# A minibinder against a MarR family regulator

The target was a DNA-binding transcriptional regulator of the MarR family from Eubacteriales: MKQFLIKQIFATVFSLNNKIQEESNKLSGKITLRQFMLMLAVEHIPSGERSYNMLAKKLGTTKQNAKQLVESLQRKQYVCIEPHATDKRAVNISLTPAGLQAALEFAEASDGFLNRAAEKFTTEELEQLWALLKRFYAFDGIEMDGFDNHEEETE

The starting design was a 64-residue minibinder: MEETLEAMANFEDMSEDELERAAVEVLRFLLSVYRGSGRGVDEEIIRRARELLRRYQEYAEARQ

Structure prediction before any mutation:
Amino acid sequence: MKQFLIKQIFATVFSLNNKIQEESNKLSGKITLRQFMLMLAVEHIPSGERSYNMLAKKLGTTKQNAKQLVESLQRKQYVCIEPHATDKRAVNISLTPAGLQAALEFAEASDGFLNRAAEKFTTEELEQLWALLKRFYAFDGIEMDGFDNHEEETE
Amino acid sequence: MEETLEAMANFEDMSEDELERAAVEVLRFLLSVYRGSGRGVDEEIIRRARELLRRYQEYAEARQ
């Protein structure tokens, strides 16, 4: 039973990811879901700590994929990249005003989809689902570095 | 944020550099609301930010 269930969960996660990307492809002609998530990762990581490795970790992907996403956004002039003065692994990446606008438009357009998905669950079910997904993500001991922390500035 | 929104109430009196920087600050604020899972954010401030950004975008497009 347990091995059957984990195999079903693996297959379900694969299909769910594809379904979310297809739904997101209906939202905007400016950026993709992957580009949007990269932009969120940039805004979540403090500017002095940004690197392709940190972006990849935030997104659960490879450094190569993170770099390709950054380059595609740079070609659209949605991000700026400057060399880091003291750490060659770091990148001074930021969203341009046009990039911030595109990301906000994508986020607002996703409200309809997010609301439809949420209608299938209670708040308690969503809390449990999120906790279980985080546990699943950490199957190899690497915990999910999510987007749920809004760091307050404290000295 | 409230200071930025207050300043933008009369954005035609601002320099281009000041206005662009204020608009960027508002854009970052609104995007951060999406990132923060909605915890503890004053809905009235969100509404004011959205309205002023919309007016700014209309103003900026008219000049283009």

The site on the target combined a nonpolar surface, including Leu40, Pro97, Leu100, Ala103, Leu104 and Ala107, with polar Gln101 and His44 and acidic Glu43, Glu108 and Asp111. The binder laid its second helix across this surface, while its third helix reached the target's Gln101 and Glu108.

All structures here were modelled, and every effect on binding is a prediction drawn from them. Substitutions were tried in groups, so each outcome belongs to the whole group.

## L27T and R28L

In the binder's second helix, Leu27 rested on target Leu100 and Gln101, while Arg28 touched Leu100 and formed a salt bridge with Glu43. For predicted binding, the pair of substitutions was detrimental. No reliable bound arrangement emerged, leaving the cause uncertain, and the starting design remained the running best.

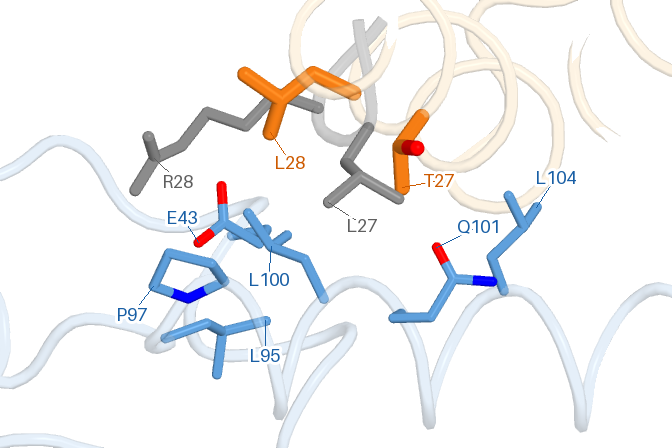
L27T and R28L near target Glu43, Leu100 and Gln101, with old side chains gray, new ones orange and target residues blue. In every panel, a dashed line is a polar contact in that particular model; the discussion ignores those that don't recur across predictions.

## R28G and R50Y

Binder Arg28 paired with target Glu43, and Arg50, in the third helix, with target Glu108. The computed change in binding was a decrease. The variant could not be placed with confidence, though removing both salt bridges and putting glycine in a helix may have been costly.

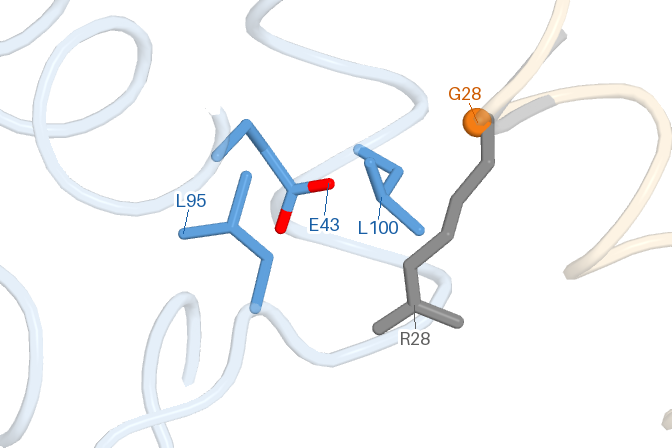
R28G beside target Glu43 and Leu100.

## L31M, R50L and L53F

Binder Leu31 lay against target Leu40 and Ala103, Arg50 paired with Glu108, and third-helix Leu53 grazed Gln101 and Leu104. With these substitutions, binding was expected to go down. The model gave no dependable complex from which to read a reason.

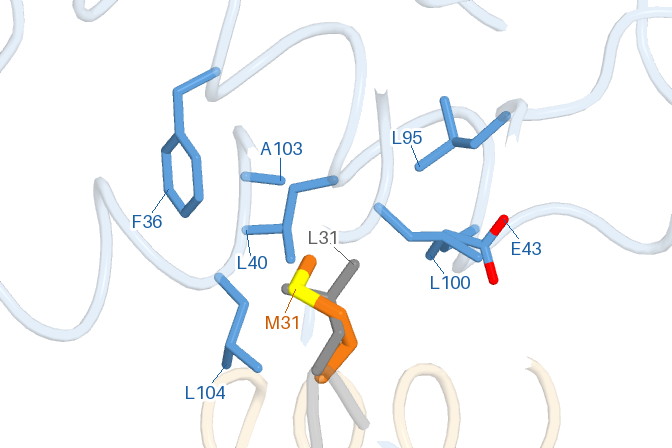
L31M among target Phe36, Leu40 and Ala103.

## L27F, R28M and L30I

Binder Leu27 and Arg28 shared target Leu100 and reached Gln101 and Glu43 respectively, while Leu30 covered Leu104. The variant was predicted to bind more loosely than the running best. Its placement was again uncertain, and it too was dropped.

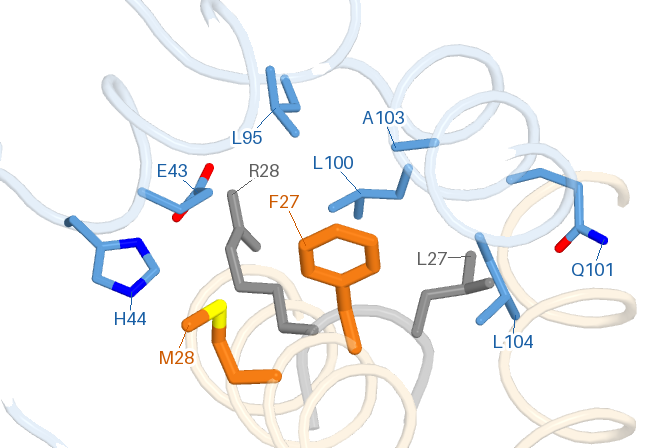
L27F and R28M near target Glu43, Leu100 and Gln101.

## L27R and R35W

Binder Leu27 touched target Leu100 and Gln101. Farther along the helix, Arg35 lay on target Leu40 and Glu43 and hydrogen-bonded to the latter's backbone. As far as modelled binding went, the substitutions were beneficial, and both were carried forward.

Arg27 kept the leucine's contacts, reached target Leu104 and hydrogen-bonded to Gln101. Trp35 settled against target Phe36 and Leu40, although binder Tyr34 lost its hydrogen bond to Asp111. An indole ring probably suited this nonpolar patch better than a charged group, while arginine at 27 offered both a hydrocarbon stem and a polar tip.

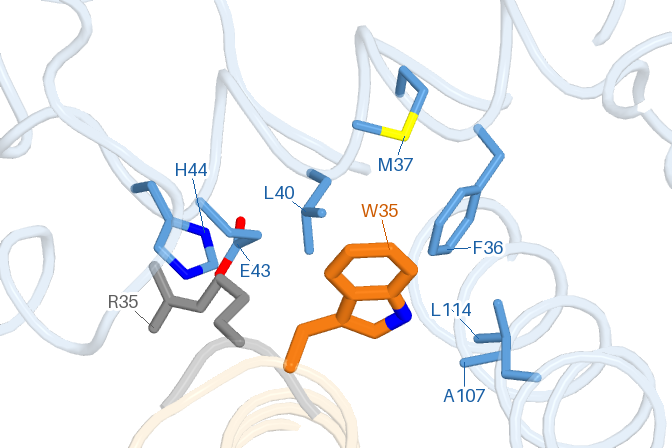
R35W beside target Phe36, Leu40 and Glu43.

## R27H, Y34K and Q57S

Binder Arg27 and third-helix Gln57 both hydrogen-bonded to target Gln101, and Tyr34 spanned Leu104, Ala107, Glu108 and Asp111. Predicted binding showed essentially no change, so the running best stood. His27 kept its packing, but both bonds to Gln101 disappeared. A new salt bridge from Lys34 to target Asp111 may have compensated.

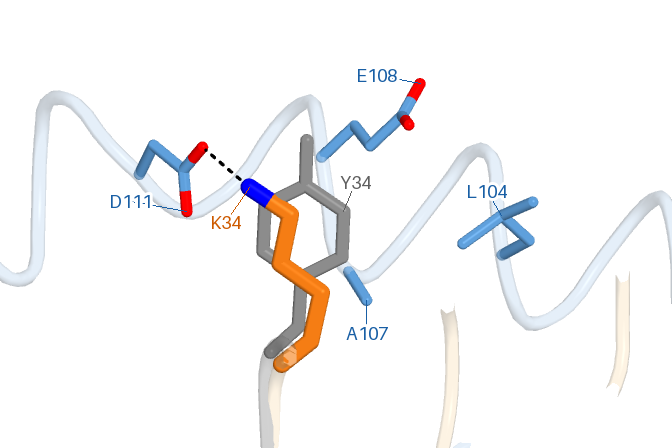
Y34K near target Ala107, Glu108 and Asp111.

## L31I and Q57Y

Binder Leu31 contacted target Leu40 and Ala103, and Gln57 bonded to Gln101. With both replaced, binding was expected to stay flat, and neither substitution was kept. Ile31 shifted to target Ala103 and Leu104, and Tyr57 found no lasting partner. Gains elsewhere, including a hydrogen bond from binder Trp35 to target Ser110, perhaps offset the losses.

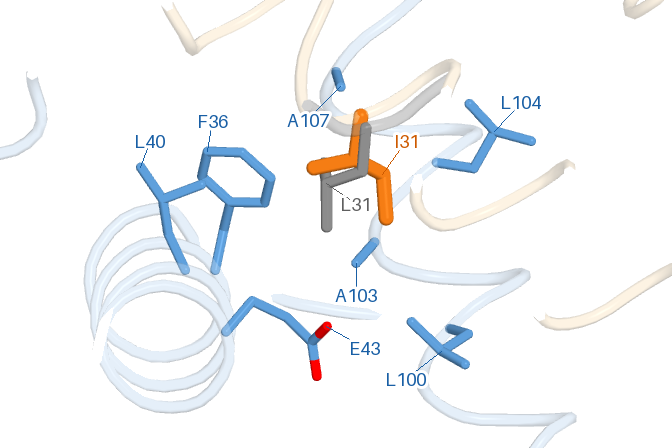
L31I among target Leu40, Ala103 and Leu104.

## R27M and L31V

Binder Arg27 bonded to target Gln101 and touched Leu100 and Leu104, while Leu31 met target Leu40 and Ala103. The variant was computed to be on par with the running best, which stayed. Met27 still lay on Leu100 and Gln101, and Val31 met target Glu43 and Leu104. The hydrogen bonds to Gln101 were lost, possibly balanced by a backbone hydrogen bond between binder Ser32 and target His44.

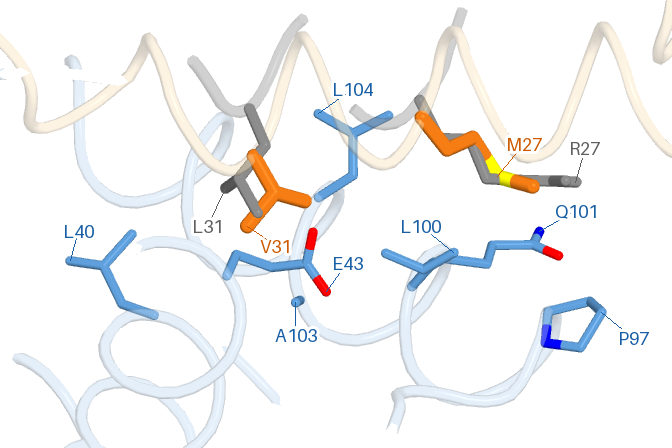
L31V and R27M near target Glu43, Leu100, Gln101 and Leu104.

## V24S, R28S and G38R

Binder Val24 rested on target Pro97. Arg28 paired with target Glu43 but sat close to the binder's own Arg50, and Gly38, in the loop after the second helix, brushed target Asn149. For predicted binding the set was beneficial, and it joined the running best.

Ser28 held Glu43 through a hydrogen bond, while Ser24 and Arg38 made only glancing contacts. Binder Glu20 now touched Pro97, Leu31 reached Glu43, and Ser37 hydrogen-bonded to target His44. Serine at 28 may have relieved repulsion between the arginines while keeping a polar link that leucine, glycine and methionine side chains could not supply.

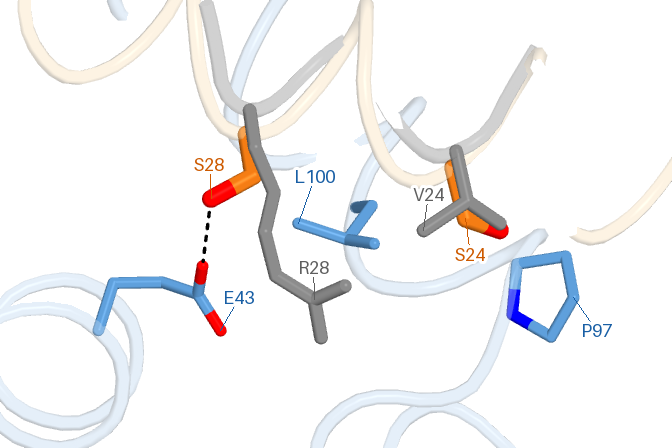
R28S and V24S beside target Glu43, Pro97 and Leu100.

## L31F, S37T and L53G

Binder Leu31 sat among target Phe36, Leu40, Glu43 and Ala103. Binder Ser37 bonded to target His44, and Leu53 skimmed Leu104. The computed change in binding was a large decrease.

Phe31 added contacts with target Leu100 and Ala107, but Thr37 lost the hydrogen bond and Gly53 made no stable contact. The larger ring may have crowded the interface, and glycine may have weakened the third helix.

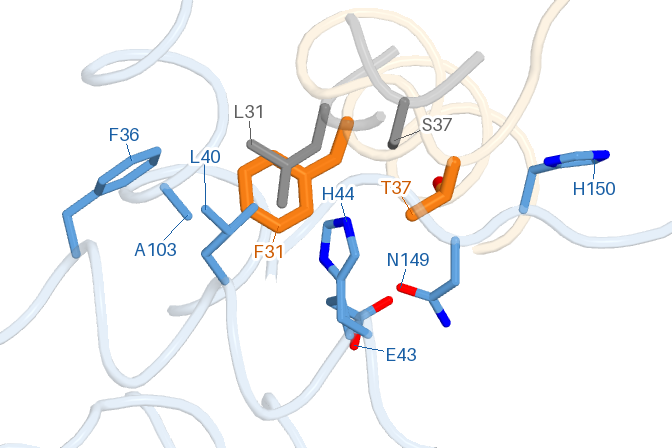
L31F and S37T near target Phe36, Leu40 and His44.

## F29N, L30A and Y34F

Binder Phe29 had no regular target partner, Leu30 covered target Leu104, and Tyr34 touched Leu104 and Glu108. With these substitutions, predicted binding went down sharply.

Ala30 still met Leu104, and Phe34 lay on Ala107, Glu108 and Asp111. Binder Ser32 and Gly36 gained hydrogen bonds to target Asn149, but Ser37 left target His44. That rearrangement and thinner packing at position 30 were plausible costs.

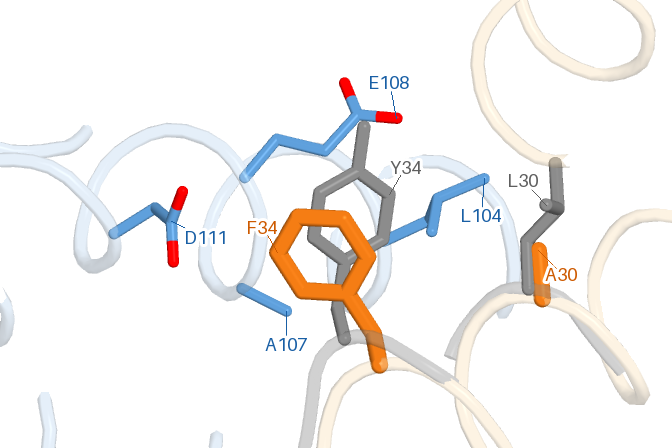
Y34F and L30A beside target Leu104, Glu108 and Asp111.

## F29Q, Y34I and R39V

Binder Tyr34 lay on target Leu104 and Glu108, whereas Phe29 and the loop's Arg39 had no lasting target contact. The variant was modelled as roughly level with the running best and was not adopted. Ile34 touched target Ala107 and Glu108, Val39 grazed Glu151, and binder Arg50 regained its salt bridge to Glu108. Aromatic rings at 29 and 34 thus seemed dispensable.

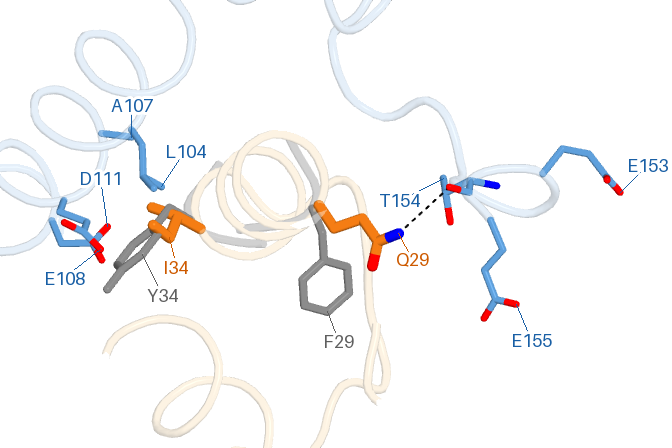
Y34I and F29Q with target Ala107, Glu108 and Glu153.

## E20V, L30V and W35I

Binder Glu20 touched target Pro97, Leu30 covered Leu104, and Trp35 spread over target Phe36, Met37 and Leu40. The set was strongly detrimental to predicted binding. Val20 lost Pro97, Val30 kept Leu104, and Ile35 reached only Leu40. The shorter side chains probably left too much nonpolar surface uncovered.

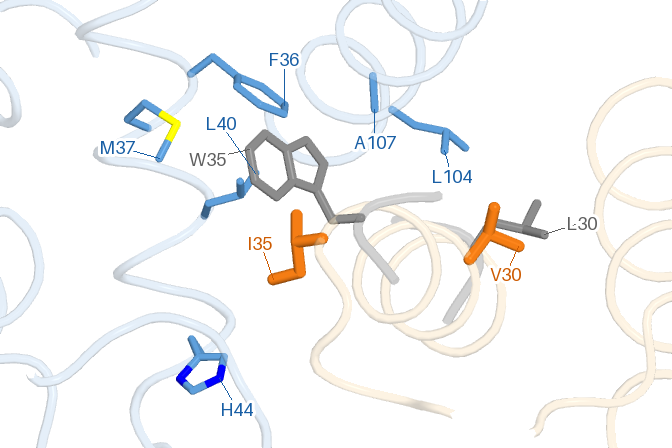
W35I and L30V near target Phe36, Met37, Leu40 and Leu104.

## L30F, R38K and R50Q

Binder Leu30 rested on target Leu104, while Arg38 and Arg50 only brushed Glu151 and Glu108 respectively. Computed binding decreased. Yet Phe30 extended to Glu108, Lys38 formed a salt bridge with target Glu153, and Gln50 still brushed Glu108, so the contacts did not explain the loss.

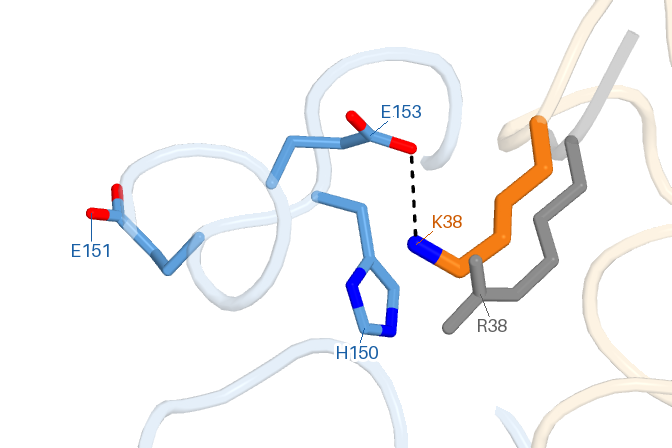
R38K beside target His150, Glu151 and Glu153.

## E20K and S37E

Binder Glu20 lay against target Pro97, and Ser37 hydrogen-bonded to target His44. With both replaced, binding was expected to fall. Lys20 lost Pro97, and Glu37 gave up His44 for a faint contact with target His150. Releasing these two points of attachment was the likely cause.

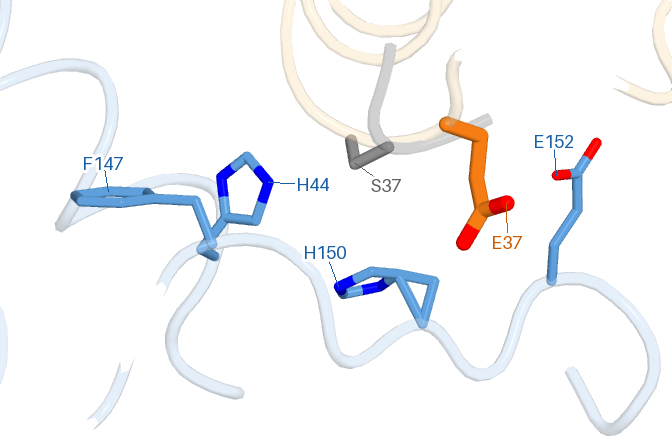
S37E near target His44 and His150.

## S32G, R38N and G40R

Binder Ser32 and Arg38 grazed target His150 and Glu151 respectively, and Gly40 in the binder's loop had no regular partner. The variant was predicted to match the running best, which was retained. None of the new residues held a target contact, suggesting that little had been at stake.

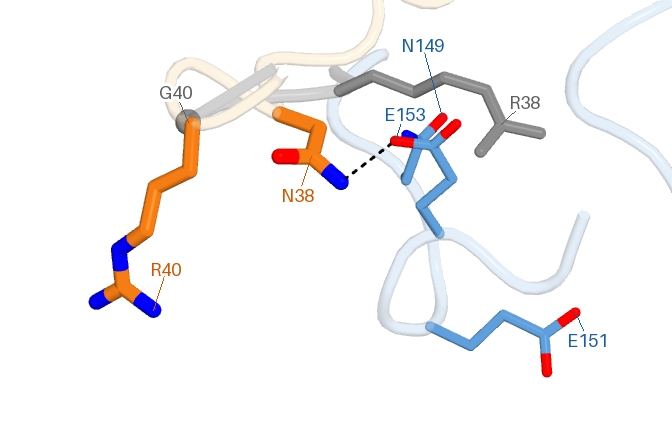
R38N and G40R with target Asn149, Glu151 and Glu153.

## V26I, Y34Q and Q57L

Binder Tyr34 touched target Leu104 and Glu108, while Val26 and, by now, Gln57 lacked stable target contacts. For modelled binding the substitutions were beneficial, and all three were carried forward.

Gln34 lay on target Ala107 and Glu108 and hydrogen-bonded to Asp111. Leu57 leaned on target Gln101, binder Leu31 traded Glu43 for Leu104, and Ile26 stayed out of the interface. An amide donor plausibly suited the acidic edge of the site, with leucine adding support from the third helix.

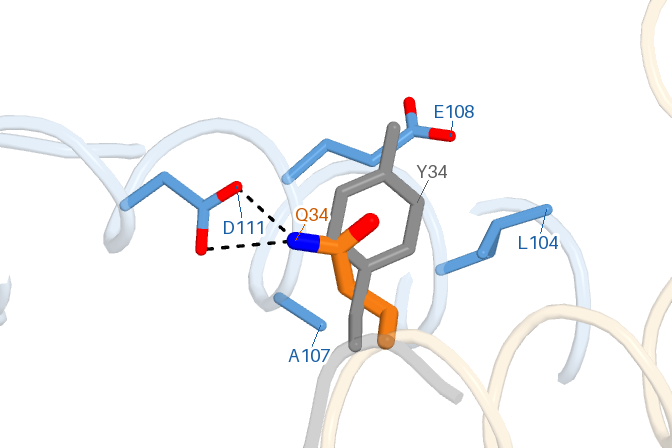
Y34Q beside target Ala107, Glu108 and Asp111.

## S24D, R38K and L53K

Binder Ser24 skimmed target Pro97 and Leu100, and Leu53 skimmed Gln101 and Leu104. Arg38 now lay against target His150 and hydrogen-bonded to it. The predicted change in binding was a steep decrease.

Asp24 pressed on Leu100, Lys53 on Leu104, and Lys38 exchanged His150 for a salt bridge with target Glu153. Setting charges against leucines probably cost hydration without supplying a polar partner.

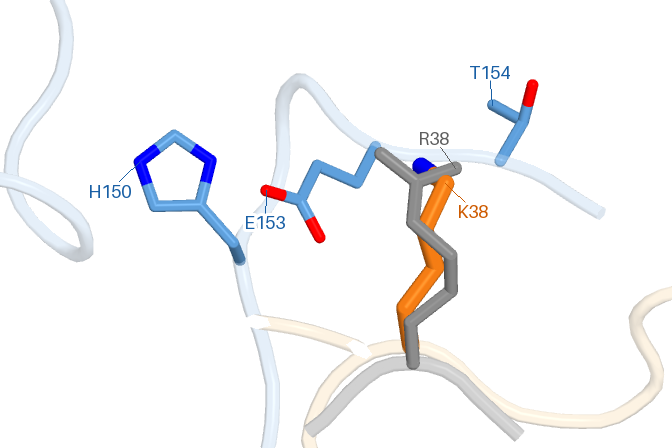
R38K near target His150 and Glu153.

## S24L, Q34R and S37Q

Binder Ser24 lightly touched target Pro97 and Leu100, and Gln34 bonded to Asp111. Ser37 hydrogen-bonded to target His44 and, backbone to backbone, to His150. With these substitutions, binding was expected to drop markedly.

Leu24 made fuller contact with Pro97 and Leu100, while binder Glu20 lost Pro97. Arg34 formed a salt bridge with Asp111, and Gln37 kept His44 but lost His150. The bulkier side chains may have disturbed the seating of both helix and loop.

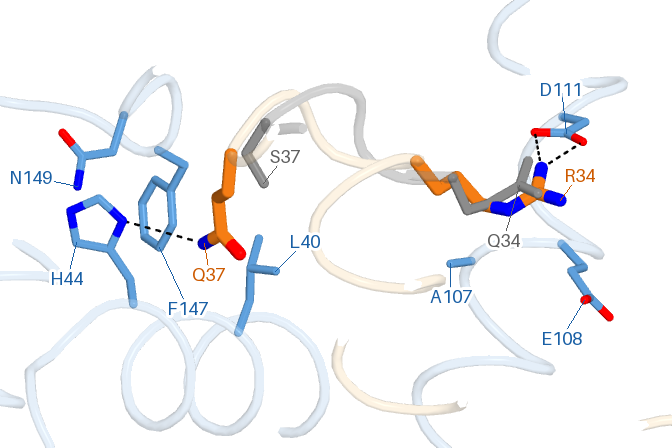
S37Q and Q34R with target His44, Glu108 and Asp111.

## The final design

The overall best carried V24S, V26I, L27R, R28S, Y34Q, R35W, G38R and Q57L. It was predicted to bind far better than the start, with moderate confidence in its modelled interface.

Its sequence was: MEETLEAMANFEDMSEDELERAASEIRSFLLSVQWGSRRGVDEEIIRRARELLRRYLEYAEARQ

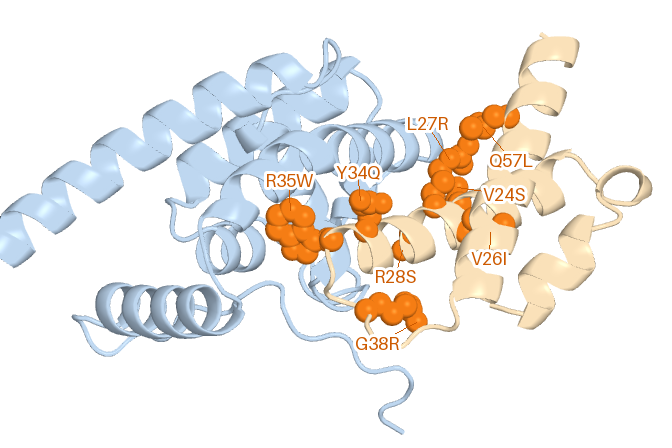
The final complex, with the target pale blue, the binder pale orange and side chains that differ from the start as orange spheres.

## What the target wants from a binder

The predictions favored a nonpolar center on the binder's second helix: Leu30 on target Leu104, Leu31 on target Leu40, Ala103 and Leu104, and Trp35 on target Phe36 and Leu40. Isoleucine and valine appeared tolerable at 31.

Around that center they favored hydrogen-bond donors, with binder Arg27 facing target Gln101, Ser28 facing Glu43 and Gln34 facing Asp111, although 27 and 34 accepted some alternatives. In the binder's loop, small Ser37 engaged target His44 and His150, and Arg38 also met His150. Binder Glu20 and Leu57 added packing on target Pro97 and Gln101 respectively.

The predictions disfavored every set that replaced binder Glu20, Leu30, Ser37, Arg50 or Leu53, and those that shrank Trp35 or enlarged Ser24, though none of these changes was tested alone. They also argued against placing charged groups directly on the target's leucines. Extra salt bridges were no sure route to improvement, since no variant that formed one with target Asp111 or Glu153 was predicted to bind better.